Tuning a nanobody against a Peptoniphilus monooxygenase

A proline set within a helix was the most distinctive residue of this site on antibiotic biosynthesis monooxygenase from Peptoniphilus. Every structure here, and every gain, loss or tie, came from computation rather than measurement.

Target sequence: MKFFTRKILTKENYNKALELLKELRDKSRLEQGCIYYDLYSDVDSPYTIIINEEWENLEFQQKHTQSEHFKRIVPLVAELVKEKSPLIRFDELKEIK

Starting nanobody: QVQLQESGGGLVQAGGSLRLSCAASGRTSSIYDMGWFRQAPGKEREFVAAIDWSGGSTNYADSVKGRFTISRDNAKNTVYLQMNSLKPEDTAVYYCAALVLRSPGDFDVYWGQGTQVTVSS

This is the structural model for those sequences.
């Protein structure tokens, strides 16, 4: 199960949000079922942090949303973002004829 | 879609106690989690405590462990923060937050307007 989202920030809030998201990343990577949890910059949006994550299945991703670090950090990041962005789920690509 | 109203803030002497309440209204059936955060003047908002909606599992910031207790009343859609052994450094505006399920794995965050807690020595 692969997930993607963008955290669109102001210049003022960027470094604080990045600090919070680095902690979320580091703790999420230690969770059972986390395949990867990565942060990227957006070359077209200088104060946007992209989160790209993969979990073995939806059950592990749901356990992630119940974790101490999720419950503590996610609201703090939400307070800092300029605008809301959805969590986008990707299905596995399948070869078709 | 969810509204949060805090109450119970005020002025208290160091060593004293206060009990904060946060009542949720609106589409409360989608609430996944609730918690308390605080913000002192000139400082960043920080986590205080959270309680999950179903299991009653609690988490606390290290600075408040052993002094503060978060609890909930599901029938009233209300969370409480019992604050004991208050210190001047606990002075802040306390905000209630709710994680509200938007779709599987995705949440909106709703905030209350905050309630002032002032601890004098």
């Amino acid at each position: 199960m692969k997930f993607f989202t963008r955290k669109i920030l102001t210049k003022e809030n960027y470094n604080k949000a990045l600090e919070l998201l680095k902690e979320l990343r580091d703790k999420s990577r230690l969770e059972q079922g986390c395949i990867y949890y990565d942060l990227y910059s957006d070359v077209d949006s200088p104060y946007t942090i992209i989160i790209n994550e993969e979990w073995e299945n939806l059950e592990f991703q749901q356990k992630h949303t119940q974790s101490e670090h999720f419950k503590r950090i996610v609201p703090l990041v939400a307070e800092l973002v300029k605008e809301k962005s959805p969590l986008i789920r990707f299905d596995e690509l399948k070869e078709i004829k | 879609q969810v509204q949060l109203q805090e109450s119970g803030g005020g002025l208290v002497q160091a060593g004293g106690s206060l009990r904060l309440s946060c009542a949720a209204s609106g589409r409360t059936s989608s609430i996944y989690d609730m918690g308390w955060f605080r913000q002192a003047p000139g400082k960043e908002r920080e986590f205080v405590a959270a309680i999950d909606w179903s299991g009653g599992s609690t988490n606390y910031a290290d600075s408040v462990k052993g002094r503060f207790t978060i609890s909930r009343d599901n029938a009233k859609n209300t969370v409480y923060l019992q604050m004991n052994s208050l210190k001047p450094e606990d002075t802040a505006v306390y905000y209630c937050a709710a994680l509200v399920l938007r779709s599987p794995g995705d949440f909106d965050v709703y905030w209350g307007q905050g309630t002032q807690v002032t601890v004098s020595s």

Numbering runs sequentially along each chain, without an antibody scheme. That proline, the target's Pro75, lay against nanobody Phe37, Val109 and Trp111, with the target's Phe70 and Lys71 nearby. Each trial was built on, and compared with, the best design up to that point, called the current lead.

1. The first trial changed tyrosine 32 to glutamine in CDR1, giving a stronger predicted hit than the starting design. Tyrosine had packed against and hydrogen-bonded to target Thr65 and Gln66, whereas glutamine only grazed them. Binder Leu99 gained contact with target Pro75, and binder Asp52 lost its salt bridge to target Lys71. These contacts did not readily explain the gain. The mutation was kept.

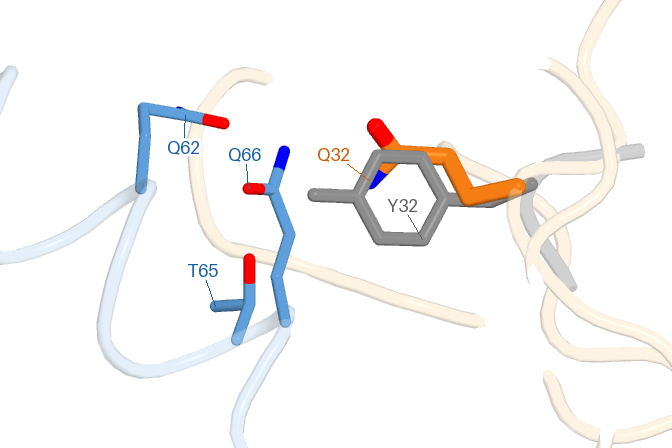
Tyrosine 32 to glutamine near Gln62, Thr65 and Gln66, with the old side chain gray, the new one orange and target residues blue. Dashes in these pictures mark polar contacts in a single prediction; only those that persist from model to model count as bonds in the text.

2. The variant combining aspartate 52 to asparagine in CDR2 with leucine 99 to isoleucine and phenylalanine 107 to tyrosine in CDR3 was expected to bind more strongly than the current lead. Asn52 packed on target Gln66 and Lys71 and hydrogen-bonded to the Gln66 backbone. Ile99 reached beyond target Pro75 to Phe70 and Val74. Tyr107 kept target Phe70, traded Thr65 for Val74 and made a backbone hydrogen bond to Lys84. Fuller hydrophobic packing may have outweighed the loss of binder Asp33's salt bridge and Asp106's hydrogen bond. All three mutations were carried forward.

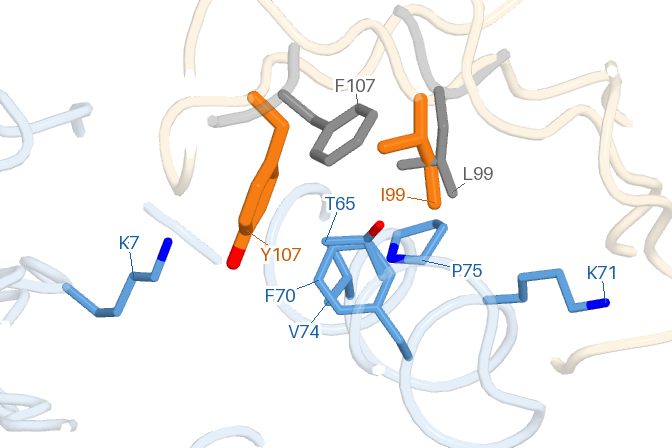
Leucine 99 to isoleucine and phenylalanine 107 to tyrosine near target Thr65, Phe70, Lys71, Val74 and Pro75.

3. Reverting asparagine 52 to aspartate left predicted binding about the same. Aspartate gave up the hydrogen bond to target Gln66 and hardly met Gln66 or Lys71. That suggested the CDR3 mutations had mattered more in the previous trial. The current lead kept Asn52.

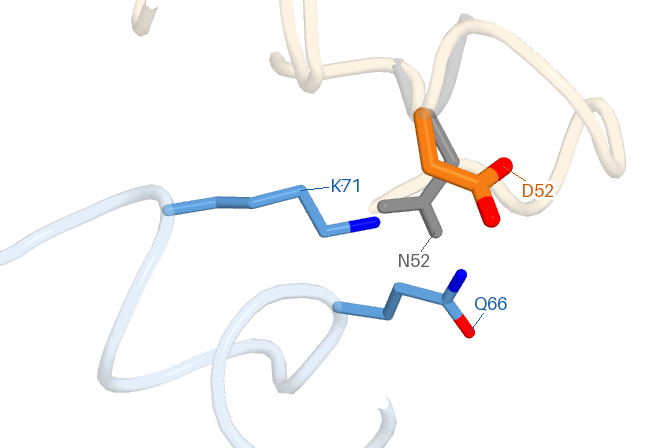
Asparagine 52 to aspartate beside target Gln66 and Lys71.

4. Changing valine 109 to tryptophan in CDR3 gave a much weaker predicted hit. Valine had fitted against target Pro75 and Ala78, but the variant could not be placed reliably. The indole was probably too bulky for a spot so close to the helix, so valine stayed.

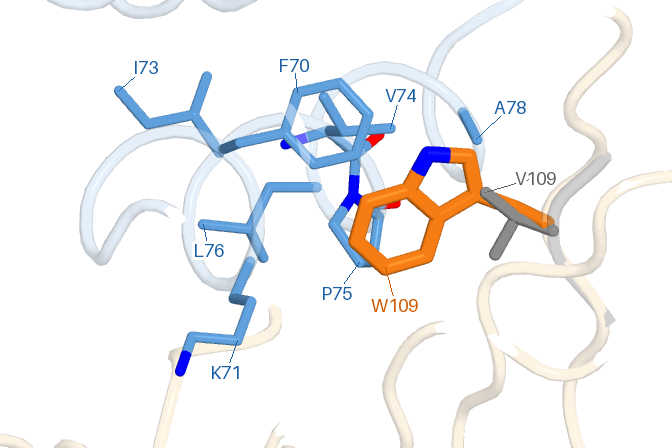
Valine 109 to tryptophan, laid onto the earlier pose, near target Val74, Pro75, Leu76 and Ala78.

5. The variant with alanine 50 to aspartate and asparagine 52 to arginine in CDR2, plus proline 104 to alanine in CDR3, was expected to bind far more weakly and was dropped. No dependable complex emerged. Ala50 and Asn52 had packed on target Lys71, and Pro104 on target Leu58. Crowding or charge around the lysine might have hurt, but no single mutation could be blamed.

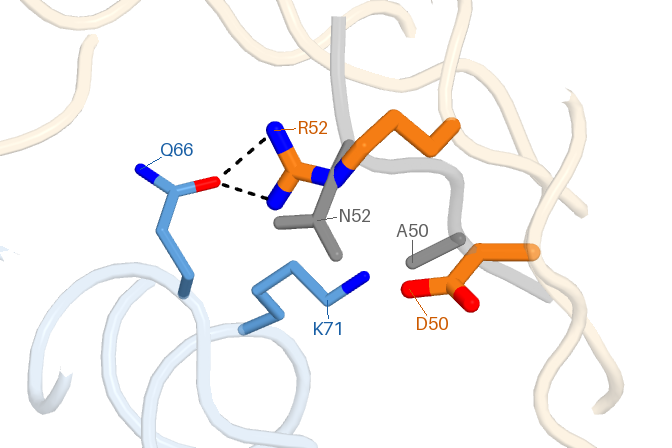
Asparagine 52 to arginine and alanine 50 to aspartate near target Gln66 and Lys71.

6. When isoleucine 99 to valine was introduced, predicted binding weakened sharply. Isoleucine had covered target Phe70, Val74 and Pro75; with one carbon fewer, the model found no convincing arrangement. Since leucine had also been accommodated, valine presumably lacked the reach to fill this hydrophobic patch. Ile99 remained.

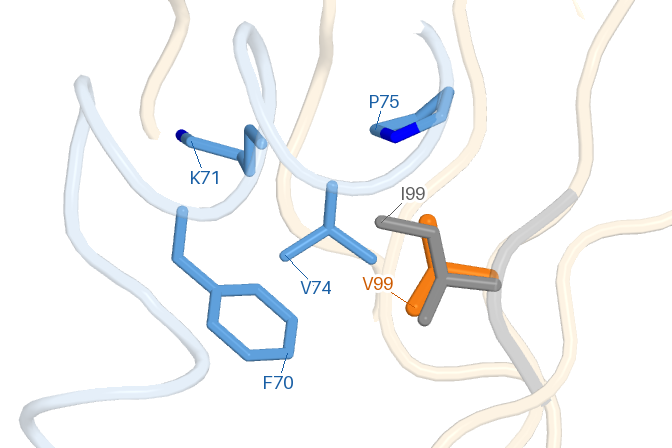
Isoleucine 99 to valine, overlaid on the earlier pose, beside target Phe70, Lys71, Val74 and Pro75.

7. The binder with glycine 55 to aspartate in CDR2 and proline 104 to aspartate was a stronger predicted hit. Neither aspartate held a steady target contact, and proline's packing on target Leu58 disappeared. Elsewhere, binder Gln32 hydrogen-bonded to the target Thr65 backbone, Asp33 regained its salt bridge to target Lys71, and Asp106 regained its bond to the target Leu87 backbone, although CDR2 lost some contacts. The benefit looked indirect, perhaps through loop shape. Both mutations joined the current lead.

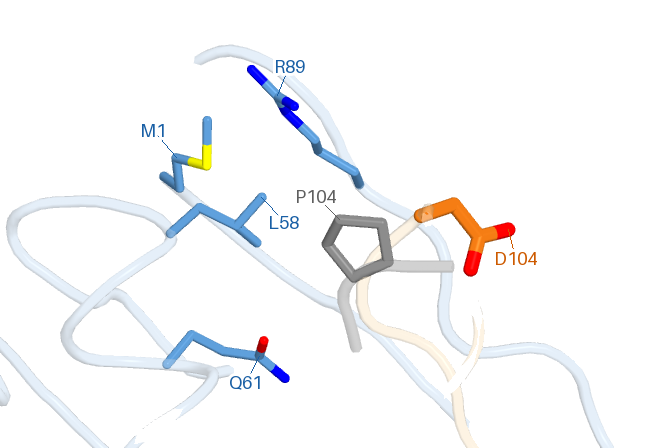
Proline 104 to aspartate near target Met1, Leu58, Gln61 and Arg89.

8. The glycine 105 to phenylalanine variant, altered in CDR3, was expected to bind more strongly. Glycine had only brushed target Gln61 and Leu87. Phenylalanine packed on target Phe3, Leu87 and Arg89, and its backbone hydrogen-bonded to Gln61. Binder Asp104 added a backbone bond to target Gln62, and Gln32 packed on target Gln66. The ring apparently covered a largely unused nonpolar surface, and it was retained.

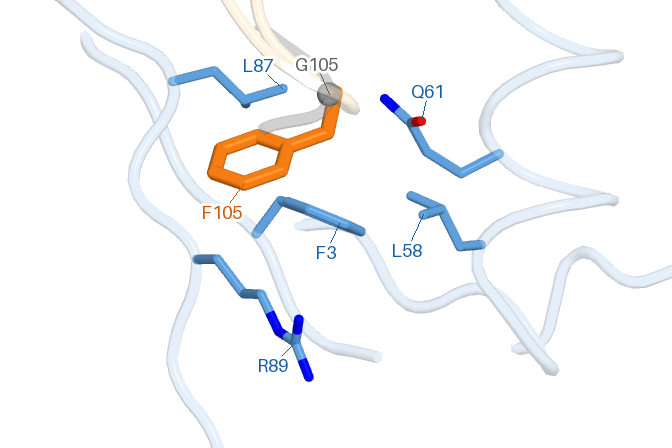
Glycine 105 to phenylalanine among target Phe3, Leu58, Gln61, Leu87 and Arg89.

9. With asparagine 59 to lysine in CDR2, and aspartate 104 to leucine and aspartate 106 to phenylalanine in CDR3, predicted binding fell steeply. The variant had no trustworthy pose. Asn59 had hydrogen-bonded to target Lys71, Asp104 to target Gln62 through its backbone, and Asp106 to the target Leu87 backbone. Putting lysine beside lysine or removing the CDR3 carboxylates could each have contributed. None was kept.

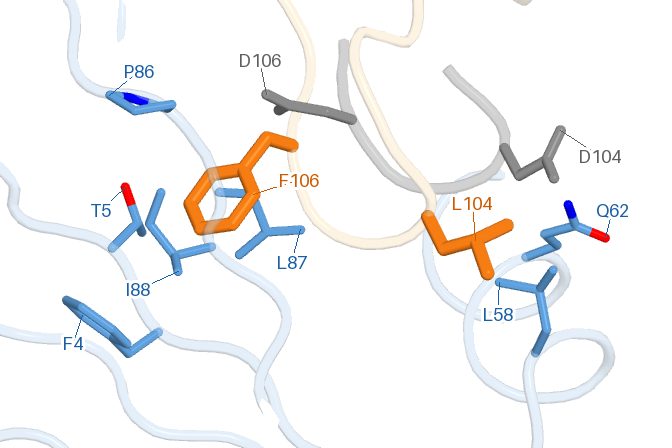
Aspartate 104 to leucine and aspartate 106 to phenylalanine, laid onto the earlier pose, near target Leu58, Gln62, Pro86 and Leu87.

10. The binder with aspartate 106 to leucine alone was a far weaker predicted hit. Leucine still packed on target Leu87 but could not hydrogen-bond to its backbone. Binder Phe105 shifted toward target Leu58, losing Leu87 and the bond to Gln61. The aspartate seemed to help position this stretch of CDR3, so it stayed.

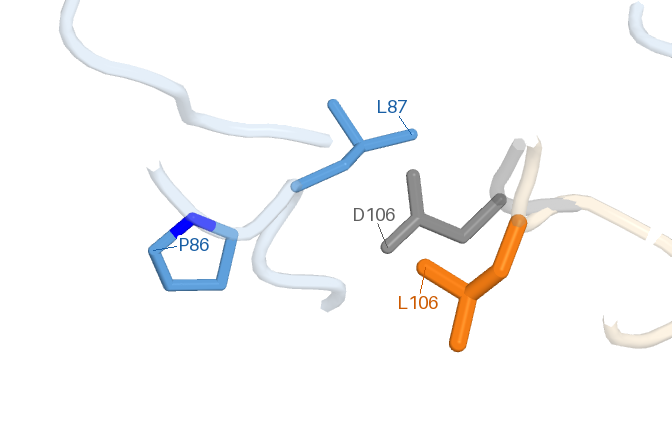
Aspartate 106 to leucine beside target Pro86 and Leu87.

11. The tyrosine 107 to asparagine variant was expected to bind more weakly. Asparagine kept contact with target Phe70 but lost Val74, and binder Gln32 came off target Gln66. A small amide probably covered this nonpolar surface less well than a ring. The current lead kept tyrosine.

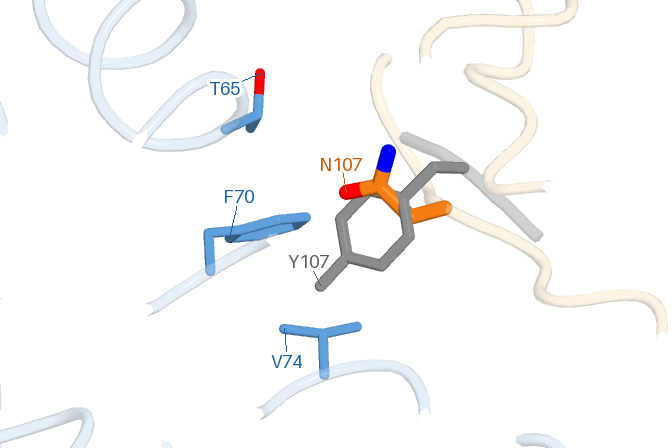
Tyrosine 107 to asparagine near target Thr65, Phe70 and Val74.

12. Introducing isoleucine 99 to glutamate and phenylalanine 105 to methionine greatly weakened predicted binding. Isoleucine, which by then packed on target Phe70, Lys71 and Pro75, gave way to a glutamate touching only Pro75. Methionine met target Leu58 instead of Phe3, Leu87 and Arg89, and the backbone bonds to target Gln61 and Gln62 vanished. Both hydrophobic patches suffered, so the blame could not be divided. The pair was discarded.

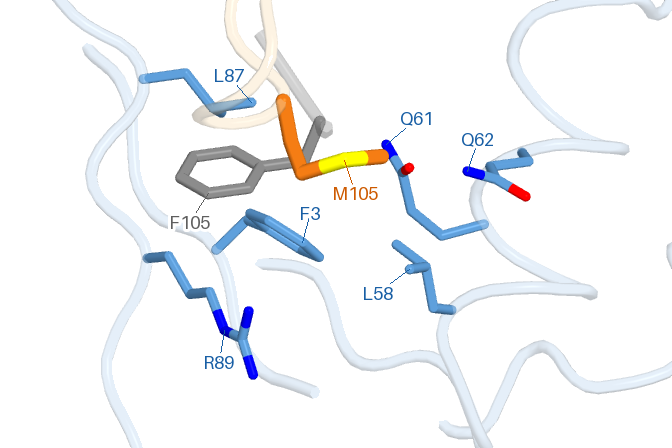
Phenylalanine 105 to methionine near target Phe3, Leu58, Leu87 and Arg89.

13. Changing aspartate 108 to proline in CDR3 produced a much weaker predicted hit. The salt bridge to target Lys84 disappeared, and proline made no lasting contact. Binder Asp104 and Phe105 also lost their backbone bonds to target Gln62 and Gln61. Both the missing charge and proline's constrained backbone may have mattered. Asp108 was retained.

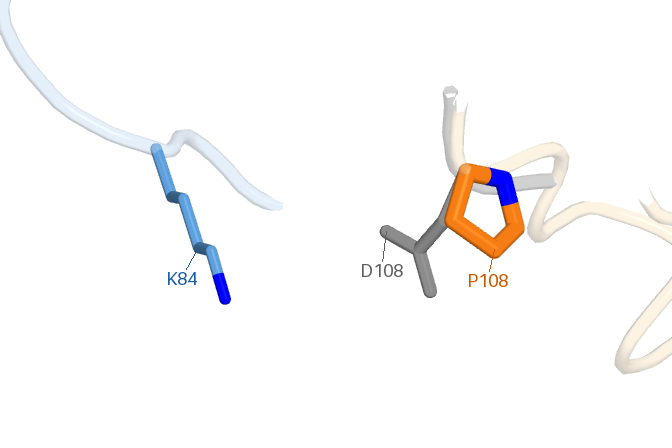
Aspartate 108 to proline beside target Lys84.

14. The variant carrying arginine 102 to phenylalanine and valine 109 to isoleucine, both in CDR3, was expected to bind on par with the current lead. Position 102 stayed peripheral, skimming target Lys84 instead of Pro86. Isoleucine packed on target Pro75 and Ala78 as valine had, while binder Arg45 lost a salt bridge to target Glu79. An extra carbon at 109 appeared tolerable, but neither mutation was adopted.

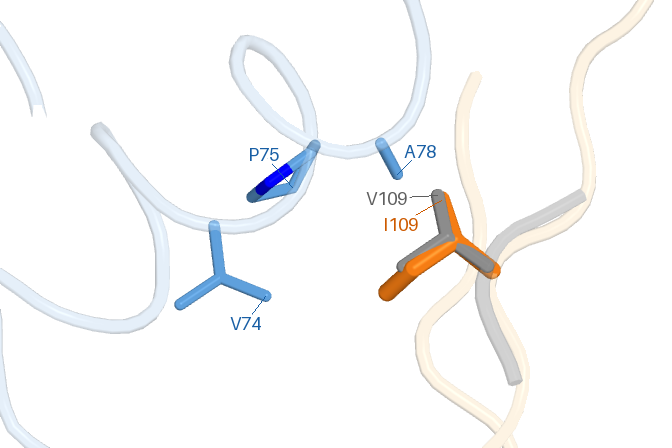
Valine 109 to isoleucine against target Val74, Pro75 and Ala78.

15. When tyrosine 107 to histidine was introduced, predicted binding stayed about the same. Histidine packed on target Thr65 instead of Phe70 and Val74, and binder Arg102 came close to the like-charged target Lys84. Set beside the asparagine result, this suggested that having an aromatic ring mattered more than its exact partners. Tyrosine stayed.

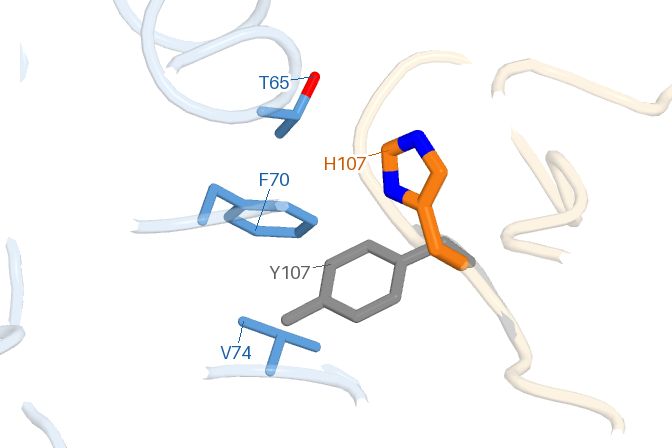
Tyrosine 107 to histidine near target Thr65, Phe70 and Val74.

16. The binder with phenylalanine 105 to valine and tyrosine 110 to phenylalanine in CDR3 was a weaker predicted hit. Valine packed on target Phe3 and Gln61 but lost Leu87, Arg89 and the backbone hydrogen bond. Position 110 went from grazing target Lys84 to no steady contact. The smaller side chain at 105 seemed the likelier cause, though it was not tested alone. Both mutations were dropped.

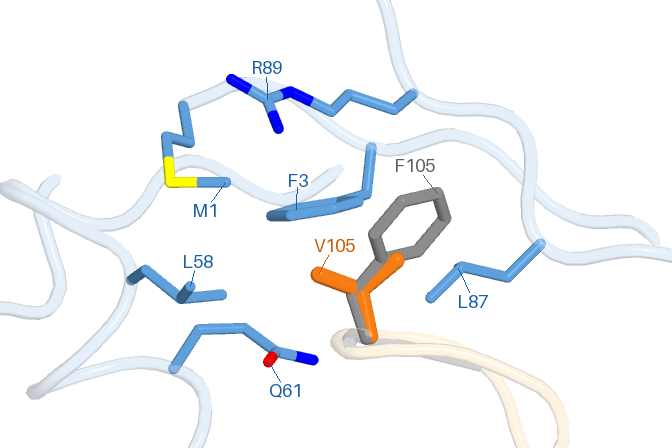
Phenylalanine 105 to valine near target Phe3, Gln61, Leu87 and Arg89.

17. The isoleucine 99 to tryptophan variant was expected to bind more weakly. Tryptophan kept target Lys71 and Pro75 and hydrogen-bonded to the Lys71 backbone, but lost Phe70. Binder Tyr107 and Trp111 gained hydrogen bonds, while Gln32 and Ala50 lost contacts. The new bonds apparently did not compensate for a poorer fit, and isoleucine remained.

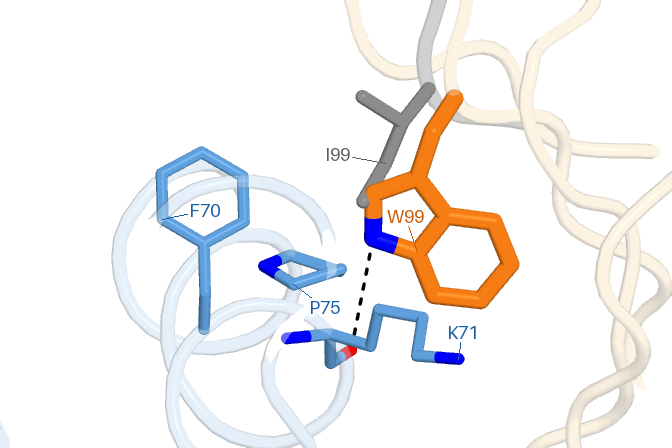
Isoleucine 99 to tryptophan beside target Phe70, Lys71 and Pro75.

18. Introducing serine 57 to arginine in CDR2, with aspartate 104 to methionine and aspartate 106 to glutamate, weakened predicted binding severely. No reliable complex was obtained. Ser57 had lain just within reach of target Lys71, Asp104 against target Leu58 and Gln62, and Asp106 against target Leu87. Glutamate preserved the charge but may have been too long, although the other mutations could equally have been responsible. None was carried forward.

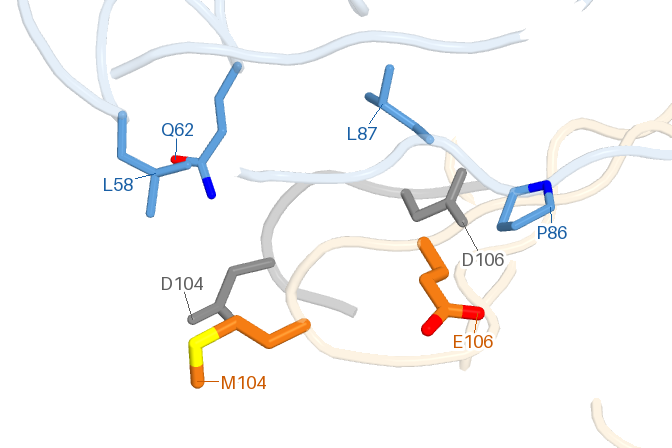
Aspartate 104 to methionine and aspartate 106 to glutamate, overlaid on the earlier pose, near target Leu58, Gln62, Pro86 and Leu87.

The best design overall came from trial 8. It carried Gln32, Asn52, Asp55, Ile99, Asp104, Phe105 and Tyr107, had a confidently modelled interface, and was predicted to bind far better than the starting nanobody.

Final sequence: QVQLQESGGGLVQAGGSLRLSCAASGRTSSIQDMGWFRQAPGKEREFVAAINWSDGSTNYADSVKGRFTISRDNAKNTVYLQMNSLKPEDTAVYYCAAIVLRSDFDYDVYWGQGTQVTVSS

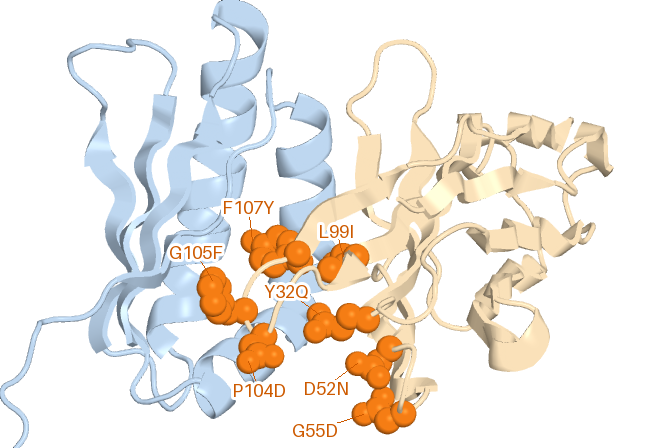
The whole final complex, with the target pale blue, the binder pale orange and side chains that differ from the start shown as orange spheres.

For this target, the predictions favored a CDR3 that covered two nonpolar patches. Around target Phe70 and Pro75, they favored isoleucine at binder position 99, an aromatic ring at 107 and a compact branched residue at 109. Against target Phe3, Leu87 and Arg89, they favored phenylalanine at 105. They also favored keeping Asp106 at the target Leu87 backbone and Asp108 opposite target Lys84. Binder Gln32 met target Thr65 and Gln66, while Asp33 and Asn59 engaged target Lys71. Framework Phe37, Arg45 and Trp111 lined the target helix around Pro75 and Glu79, though they were never varied.

The substitutions to avoid, by these predictions, were valine or tryptophan at 99, leucine at 106, asparagine at 107, proline at 108 and tryptophan at 109. New positive charges near target Lys71 and replacements for Phe105 also looked risky, but were only tested alongside other mutations.